Side-chain replacements in a minibinder against slow-type myosin binding protein C

Target sequence, from slow-type myosin binding protein C (possibly a single domain): GSSGSSGTSPPTLLTVDSVTDTTVTMRWRPPDHIGAAGLDGYVLEYCFEGTEDWIVANKDLIDKTKFTITGLPTDAKIFVRVKAVNAAGASEPKYYSQPILVKESGPSSG

Starting binder, 77 residues: SRAALIREFRKALRNFRRYIELMREAREELARLARLGYPYGPGSPAYNDEMAYYNILRRQAVMLRANARRLRRRLAQ

The two are predicted to dock like this:
Amino acid sequence: GSSGSSGTSPPTLLTVDSVTDTTVTMRWRPPDHIGAAGLDGYVLEYCFEGTEDWIVANKDLIDKTKFTITGLPTDAKIFVRVKAVNAAGASEPKYYSQPILVKESGPSSG
Amino acid sequence: SRAALIREFRKALRNFRRYIELMREAREELARLARLGYPYGPGSPAYNDEMAYYNILRRQAVMLRANARRLRRRLAQ
Repeated sequence: GSSGSSGTSPPTLLTVDSVTDTTVTMRWRPPDHIGAAGLDGYVLEYCFEGTEDWIVANKDLIDKTKFTITGLPTDAKIFVRVKAVNAAGASEPKYYSQPILVKESGPSSG
Repeated sequence: SRAALIREFRKALRNFRRYIELMREAREELARLARLGYPYGPGSPAYNDEMAYYNILRRQAVMLRANARRLRRRLAQ
């Protein structure tokens, strides 16, 4: 955990809601503790497999507990994490446990 | 300052309202699980997890309302 910060705890239960050929929608639950500083929102980040460069997916802090990452290359694999943000700073990240393949499950028409 | 206090109060209300919406969603999910019946109804792992989540949300909402009320009182001074 982070040293010396009194910010929020991390978001909980980060999951994949849906995947298309170019998008990934993530859902999560809010932190168990949001302290006296409250909650300003969330930052969702992703990283292409094989890189160390985390990319912020959202332009403005996310207000809800769901977000769709757009403009992803088809067949890419990404790692995803989410942080809660308040005036004290960003929480430790909550990581999704495995890479996500950016590929729709298949056409319904076959 | 008074401007900072107003900002804190508005954030507390926004956080409270968001948690109330999350509680509504959790209640709807609990109702859905109950309608499905075995193995998803009351006592099941899925239902118990959602109930625990609802209770966390409720505790947090109580704290947020109390904080908003405290800030309102400070603004009245």

The site comprises target strand residues T12, R29, D40 and Y42 and the loop segments P30–I34, A37–L39 and D63–T65. All structures and binding effects described here are computed, not measured.

On the binder's first helix, K11 and R14 form salt bridges with target D40 and D63, while K11 and N15 hydrogen-bond to the backbone of target A37 and L39, respectively. Binder R18 lies against target K64, Y19 against target P30 and I34, and L22 against target P30. On the second helix, D49 and E50 pair with target R29, Y53 rests on target R29 and P30, Q60 hydrogen-bonds to the backbone of target D32, and L64 contacts target I34.

Each variant makes one replacement in the incumbent, the best design so far and initially the starting binder. A replacement is carried forward only if it improves on the incumbent.

1. Y53Q is predicted to bind much more weakly. The incumbent's tyrosine covers target R29 and P30, whereas the variant has no reliable pose. An aromatic ring offers a broad face to both arginine and proline, which a flexible amide probably cannot match.

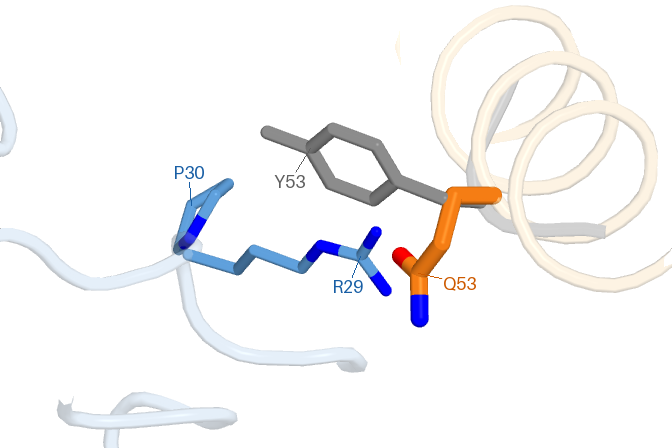
Y53Q near target R29 and P30, with the variant overlaid on the earlier pose, the old side chain gray, the new one orange and target residues blue. In every panel, a dashed line is a polar contact in that particular model; the text goes by what most predictions agree on, which may be fewer bonds.

2. E50Q scores level with the incumbent and is not kept. The salt bridge to target R29 dwindles to a marginal contact. That bridge appears dispensable, perhaps because binder D49 also pairs with the arginine.

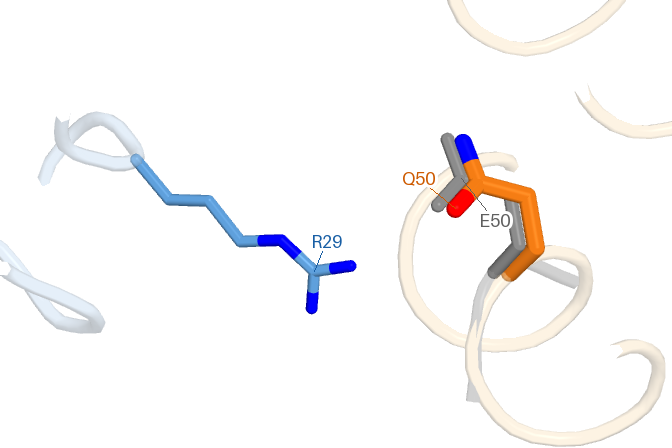
E50Q beside target R29.

3. L57N scores far below the incumbent. This second-helix leucine only grazes target P30, yet the variant cannot be placed on the target with confidence. So light a contact does not explain the loss, although asparagine is polar and a poor helix former and may unsettle the binder locally.

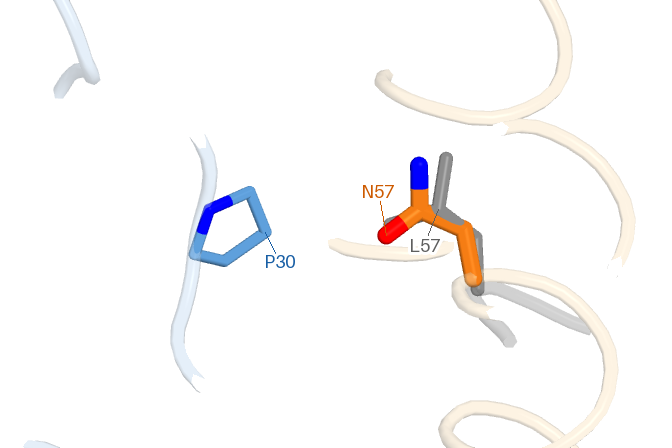
L57N with target P30.

4. R14F is expected to hurt considerably. Phenylalanine gives up the salt bridge and scarcely reaches target D63, while binder R18 gains a hydrogen bond to that residue's backbone. The lost bridge need not be the cause: a large, wholly nonpolar ring may simply be ill suited to a position near target D40 and D63.

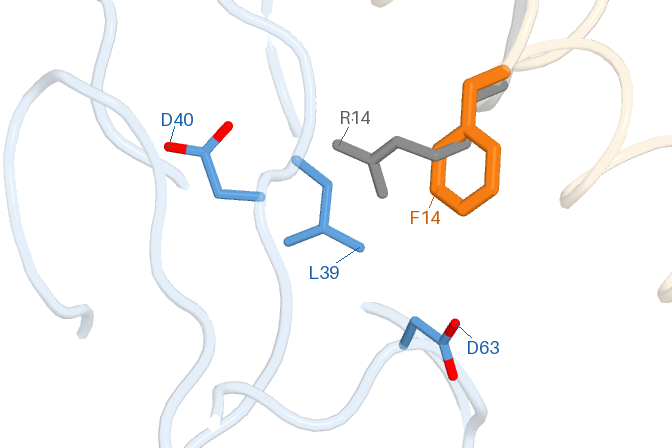
R14F with target L39, D40 and D63.

5. L64M is markedly inferior by the score. Binder L64 packs against target I34, and with methionine no dependable pose emerges. Both side chains are hydrophobic, so leucine's compact, branched shape may be what matters.

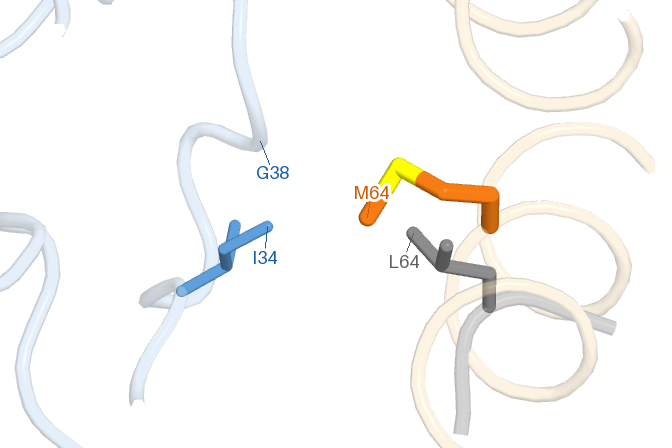
L64M near target I34 and G38.

6. L64Y is predicted to bind far more weakly. Leucine's contact with target I34 again gives way to an uncertain pose. Together with the methionine result, this suggests little room for a longer or bulkier side chain against this loop.

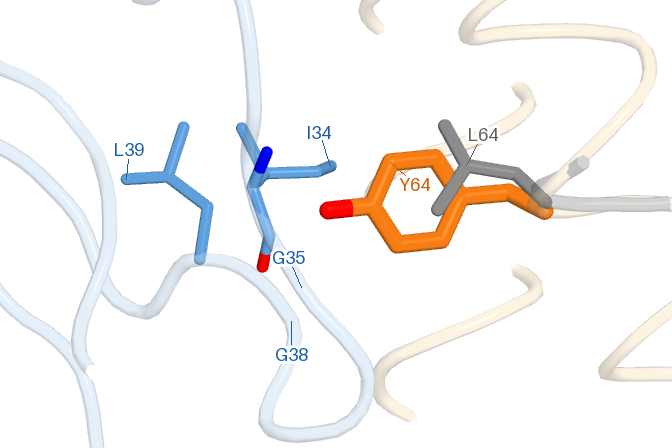
L64Y overlaid on the earlier pose, with target I34, G35, G38 and L39.

7. E50R scores well below the incumbent. An arginine takes the place of the glutamate that paired with target R29, and the model no longer settles on a convincing complex. Since neutral glutamine is tolerated, repulsion between the two arginines is a likelier cause than the missing bridge.

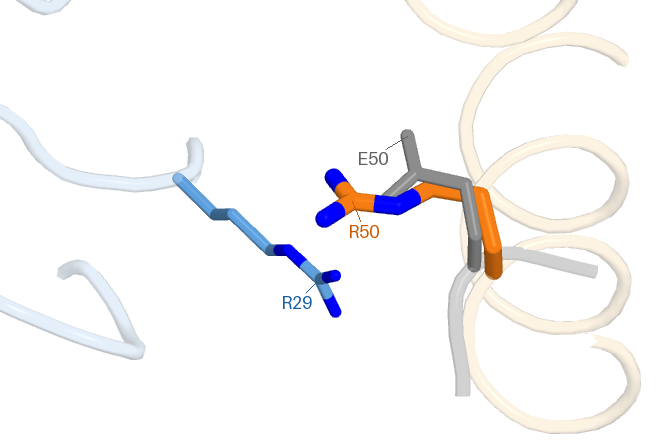
E50R beside target R29.

8. I56R is predicted to bind more tightly and becomes the incumbent. On the second helix, isoleucine makes only glancing contact with target D32, whereas arginine forms a salt bridge with it. Binder N67 also gains a hydrogen bond to the backbone of target A36. The new charge comes close to target R29, but pairing with the aspartate apparently outweighs that repulsion.

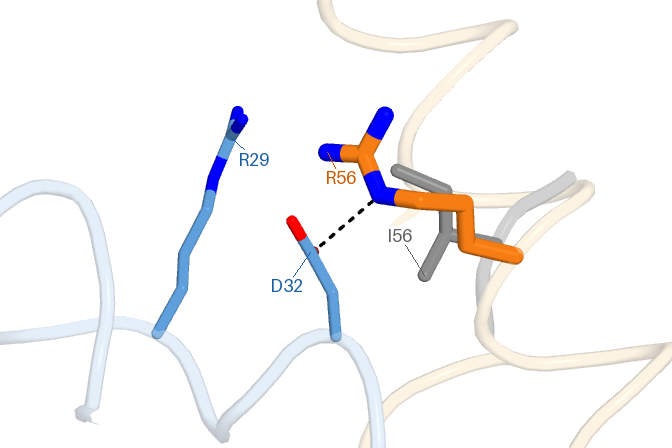
I56R with target R29 and D32.

9. With K11R, the design is expected to bind much more weakly. In the incumbent, lysine lies against target L39 and forms a salt bridge with target D40. Arginine keeps the bridge but packs on D40 instead of L39, and the binder N67 hydrogen bond disappears. Charge alone is evidently insufficient, and the slimmer lysine may fit the loop better.

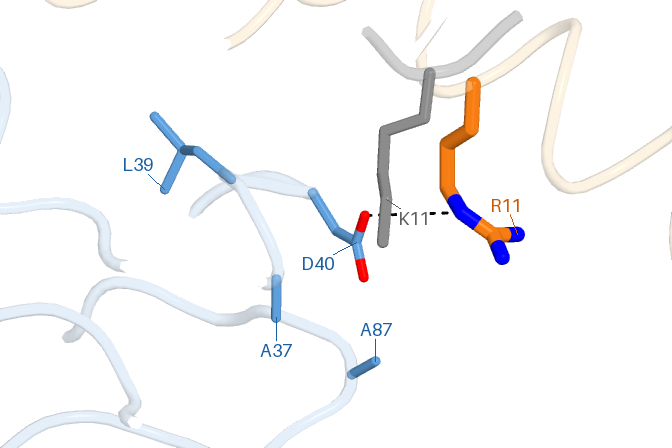
K11R among target A37, L39, D40 and A87.

10. R14H leaves the score essentially unchanged and is set aside. In this incumbent, the arginine only brushes target L39, D40 and D63. Histidine hydrogen-bonds to target D63, and binder R18 gains a salt bridge there, along with packing and a backbone hydrogen bond at target L39. The binder N67 bond is lost. A smaller, polar ring thus seems acceptable at position 14, although the added contacts bring no net benefit.

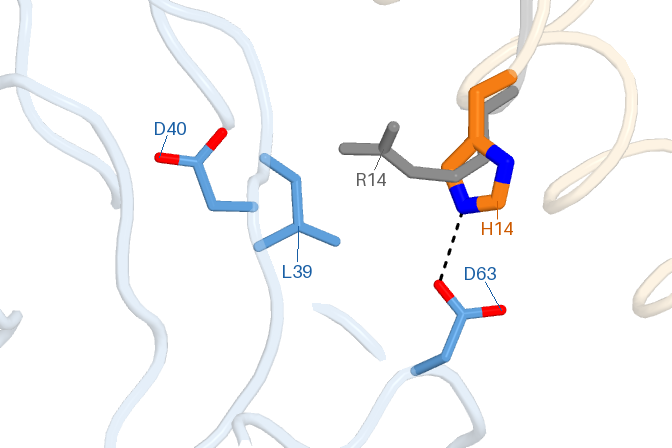
R14H with target L39, D40 and D63.

11. K11I falls far below the incumbent in score. Isoleucine touches target D40 but cannot form a salt bridge, and it lacks lysine's contact with target L39. Binder Y19 picks up L39, while binder L22 leaves target P30 and the N67 bond is lost. Taken with K11R, this suggests that the position needs both the charge and the shape of lysine.

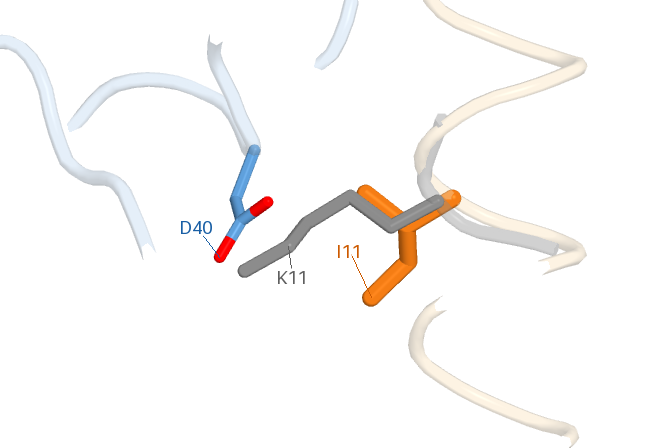
K11I and target D40, with the old binder overlaid on the new pose.

12. Q60M is inferior by the score. Glutamine hydrogen-bonds to the backbone of target P31 and D32, and methionine trades those bonds for packing on target I34. Binder Y19 loses its own contact with I34, and the N67 bond is absent. The exposed loop backbone probably needs a polar partner more than I34 needs another hydrophobic one.

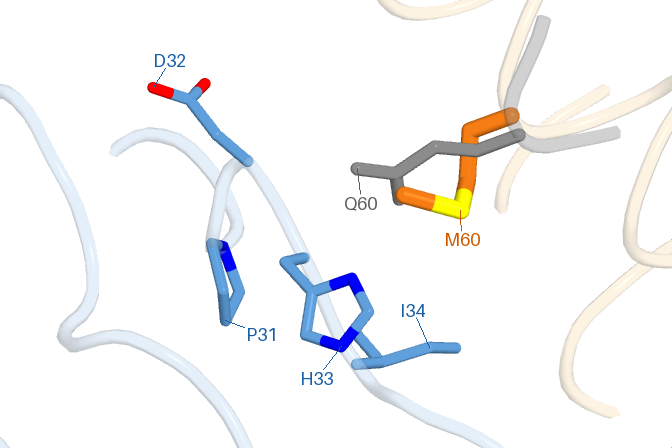
Q60M along target P31, D32, H33 and I34.

13. Y19W scores above the incumbent and is carried forward with I56R. Tryptophan retains tyrosine's packing on target P30 and I34 and extends it to target L39, so the larger ring plausibly covers this hydrophobic patch more fully. Binder R56 also ceases to sit close to target R29. The binder N67 bond is lost here too, which argues against its being essential.

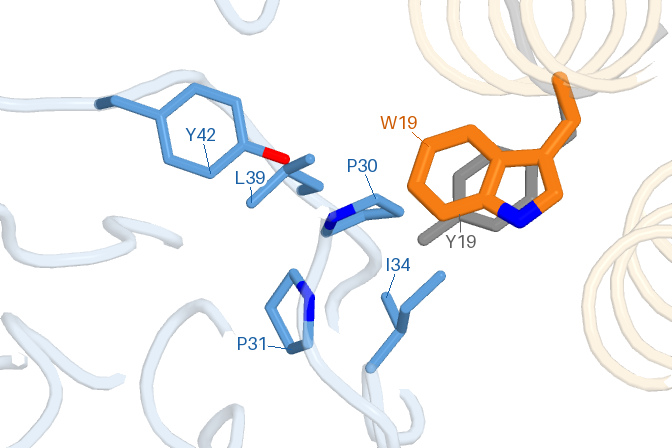
Y19W with target P30, P31, I34, L39 and Y42.

14. E50Q, now in the design carrying I56R and Y19W, is again expected neither to help nor to hurt and is not retained. Glutamine keeps only a faint contact with target R29. The glutamate's salt bridge therefore seems to add little in either background.

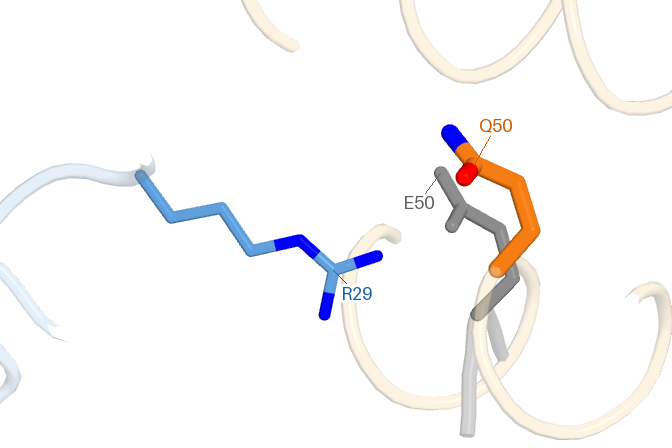
E50Q in the Y19W design, beside target R29.

15. Y53E is predicted to bind far more weakly. Glutamate still lies against target R29 and adds a salt bridge to it, but abandons target P30. Binder L57 now contacts P30 and binder R18 shifts from target K64 toward target D63, while binder R56 stops packing on target D32. As with glutamine, losing the ring is the probable cost, and a complementary charge does not repay it.

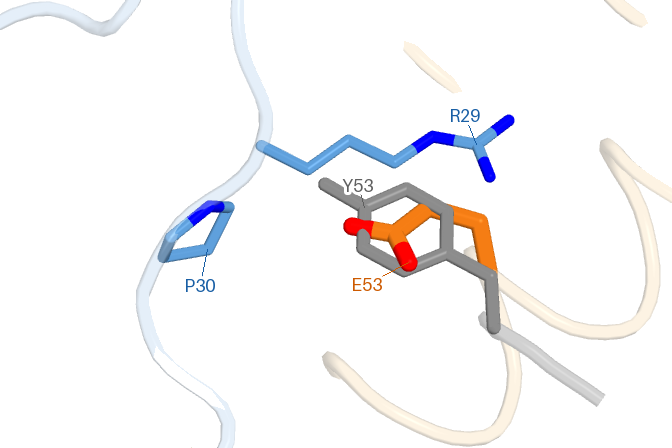
Y53E with target R29 and P30.

16. Y53F is expected to hurt, though less than the nonaromatic replacements at this position. Phenylalanine preserves the packing on target R29 and P30, and binder M63 gains contact with target I34. The deficit points to some role for the tyrosine hydroxyl, but the contacts do not reveal one.

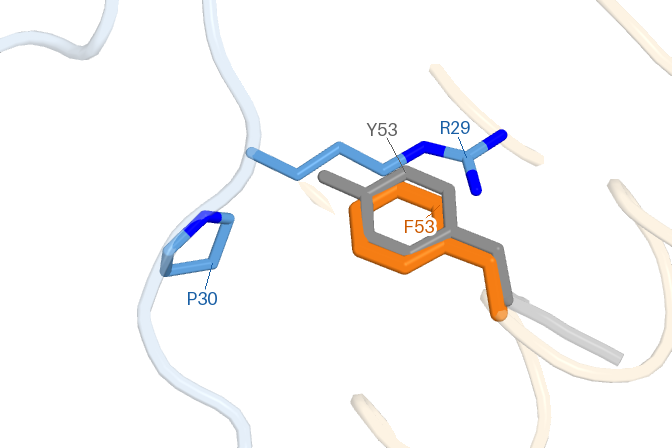
Y53F with target R29 and P30.

17. N15M scores below the incumbent. Asparagine's hydrogen bond to the backbone of target L39 is exchanged for packing on target L39 and D63. Binder K11 loses its bond to the backbone of target A37, although it gains packing on target D40, as binder Q60 does on target I34. As at position 60, added packing seems a poor substitute for backbone hydrogen bonds.

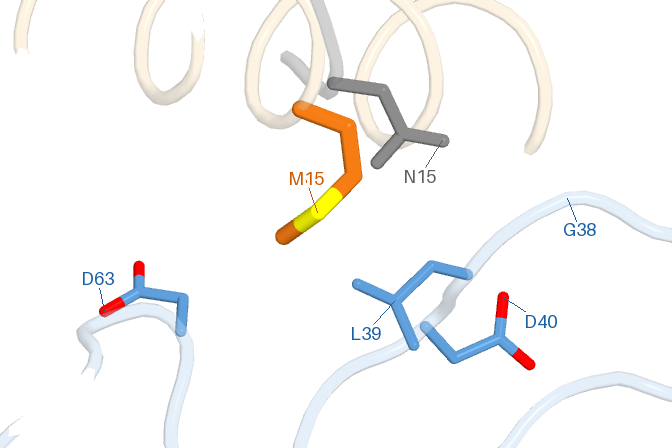
N15M among target G38, L39, D40 and D63.

18. R14A is predicted to bind about as tightly as the incumbent and is not adopted. Arginine's slight contacts with target L39, D40 and D63 vanish, and alanine makes no lasting ones. Binder R18 gains a hydrogen bond to the backbone of target D63 and no longer crowds the positive charge of target K64. The arginine at position 14 appears unnecessary here, which supports attributing the R14F penalty to phenylalanine itself.

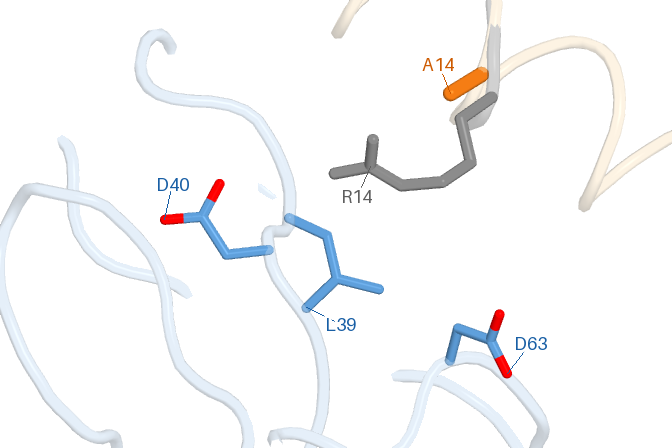
R14A with target L39, D40 and D63.

19. R18A scores on a par with the incumbent, which stands. The arginine forms a salt bridge with target D63 but also lies against the positively charged target K64, and alanine engages neither. Attraction and repulsion may roughly cancel at this position.

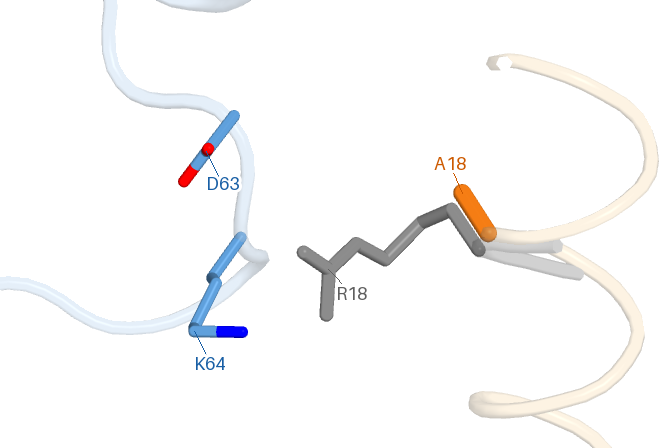
R18A near target D63 and K64.

The best design carries I56R and Y19W. It is predicted to bind much more tightly than the starting binder, and its interface is modelled with confidence.

Final binder: SRAALIREFRKALRNFRRWIELMREAREELARLARLGYPYGPGSPAYNDEMAYYNRLRRQAVMLRANARRLRRRLAQ

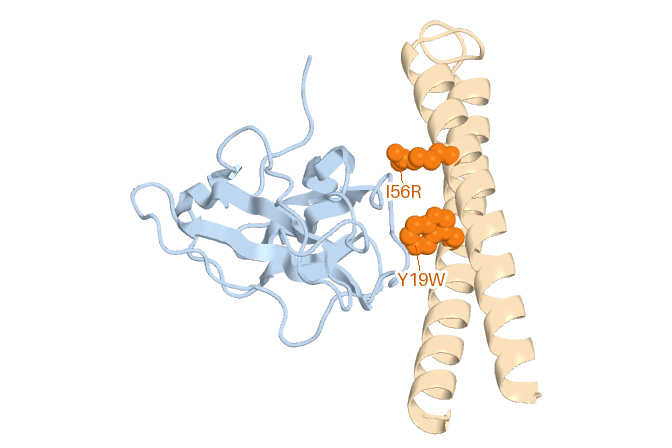
The final complex, with the target pale blue, the binder pale orange and the side chains that differ from the start shown as orange spheres.

Against this target, the predictions favor a hydrophobic center bordered by well-placed polar groups. Binder position 19 does better with tryptophan than tyrosine, spanning target P30, I34 and L39. Position 53 does best with tyrosine over target R29 and P30, and leucine is preferred at positions 57 and 64. Around this center, the favored residues are lysine at 11 for target D40, arginine at 56 for target D32, and the amides N15 and Q60 for the backbone of the target's loops.

Binder positions 14, 18 and 50 each tolerate losing their charge, at least singly. The predictions disfavor phenylalanine at 14, a positive charge at 50 facing target R29, arginine or isoleucine at 11, a polar asparagine at 57, and longer or bulkier side chains at 64. They also weigh against giving up the ring at 53 for a salt bridge, or the backbone hydrogen bonds at 15 and 60 for hydrophobic contact.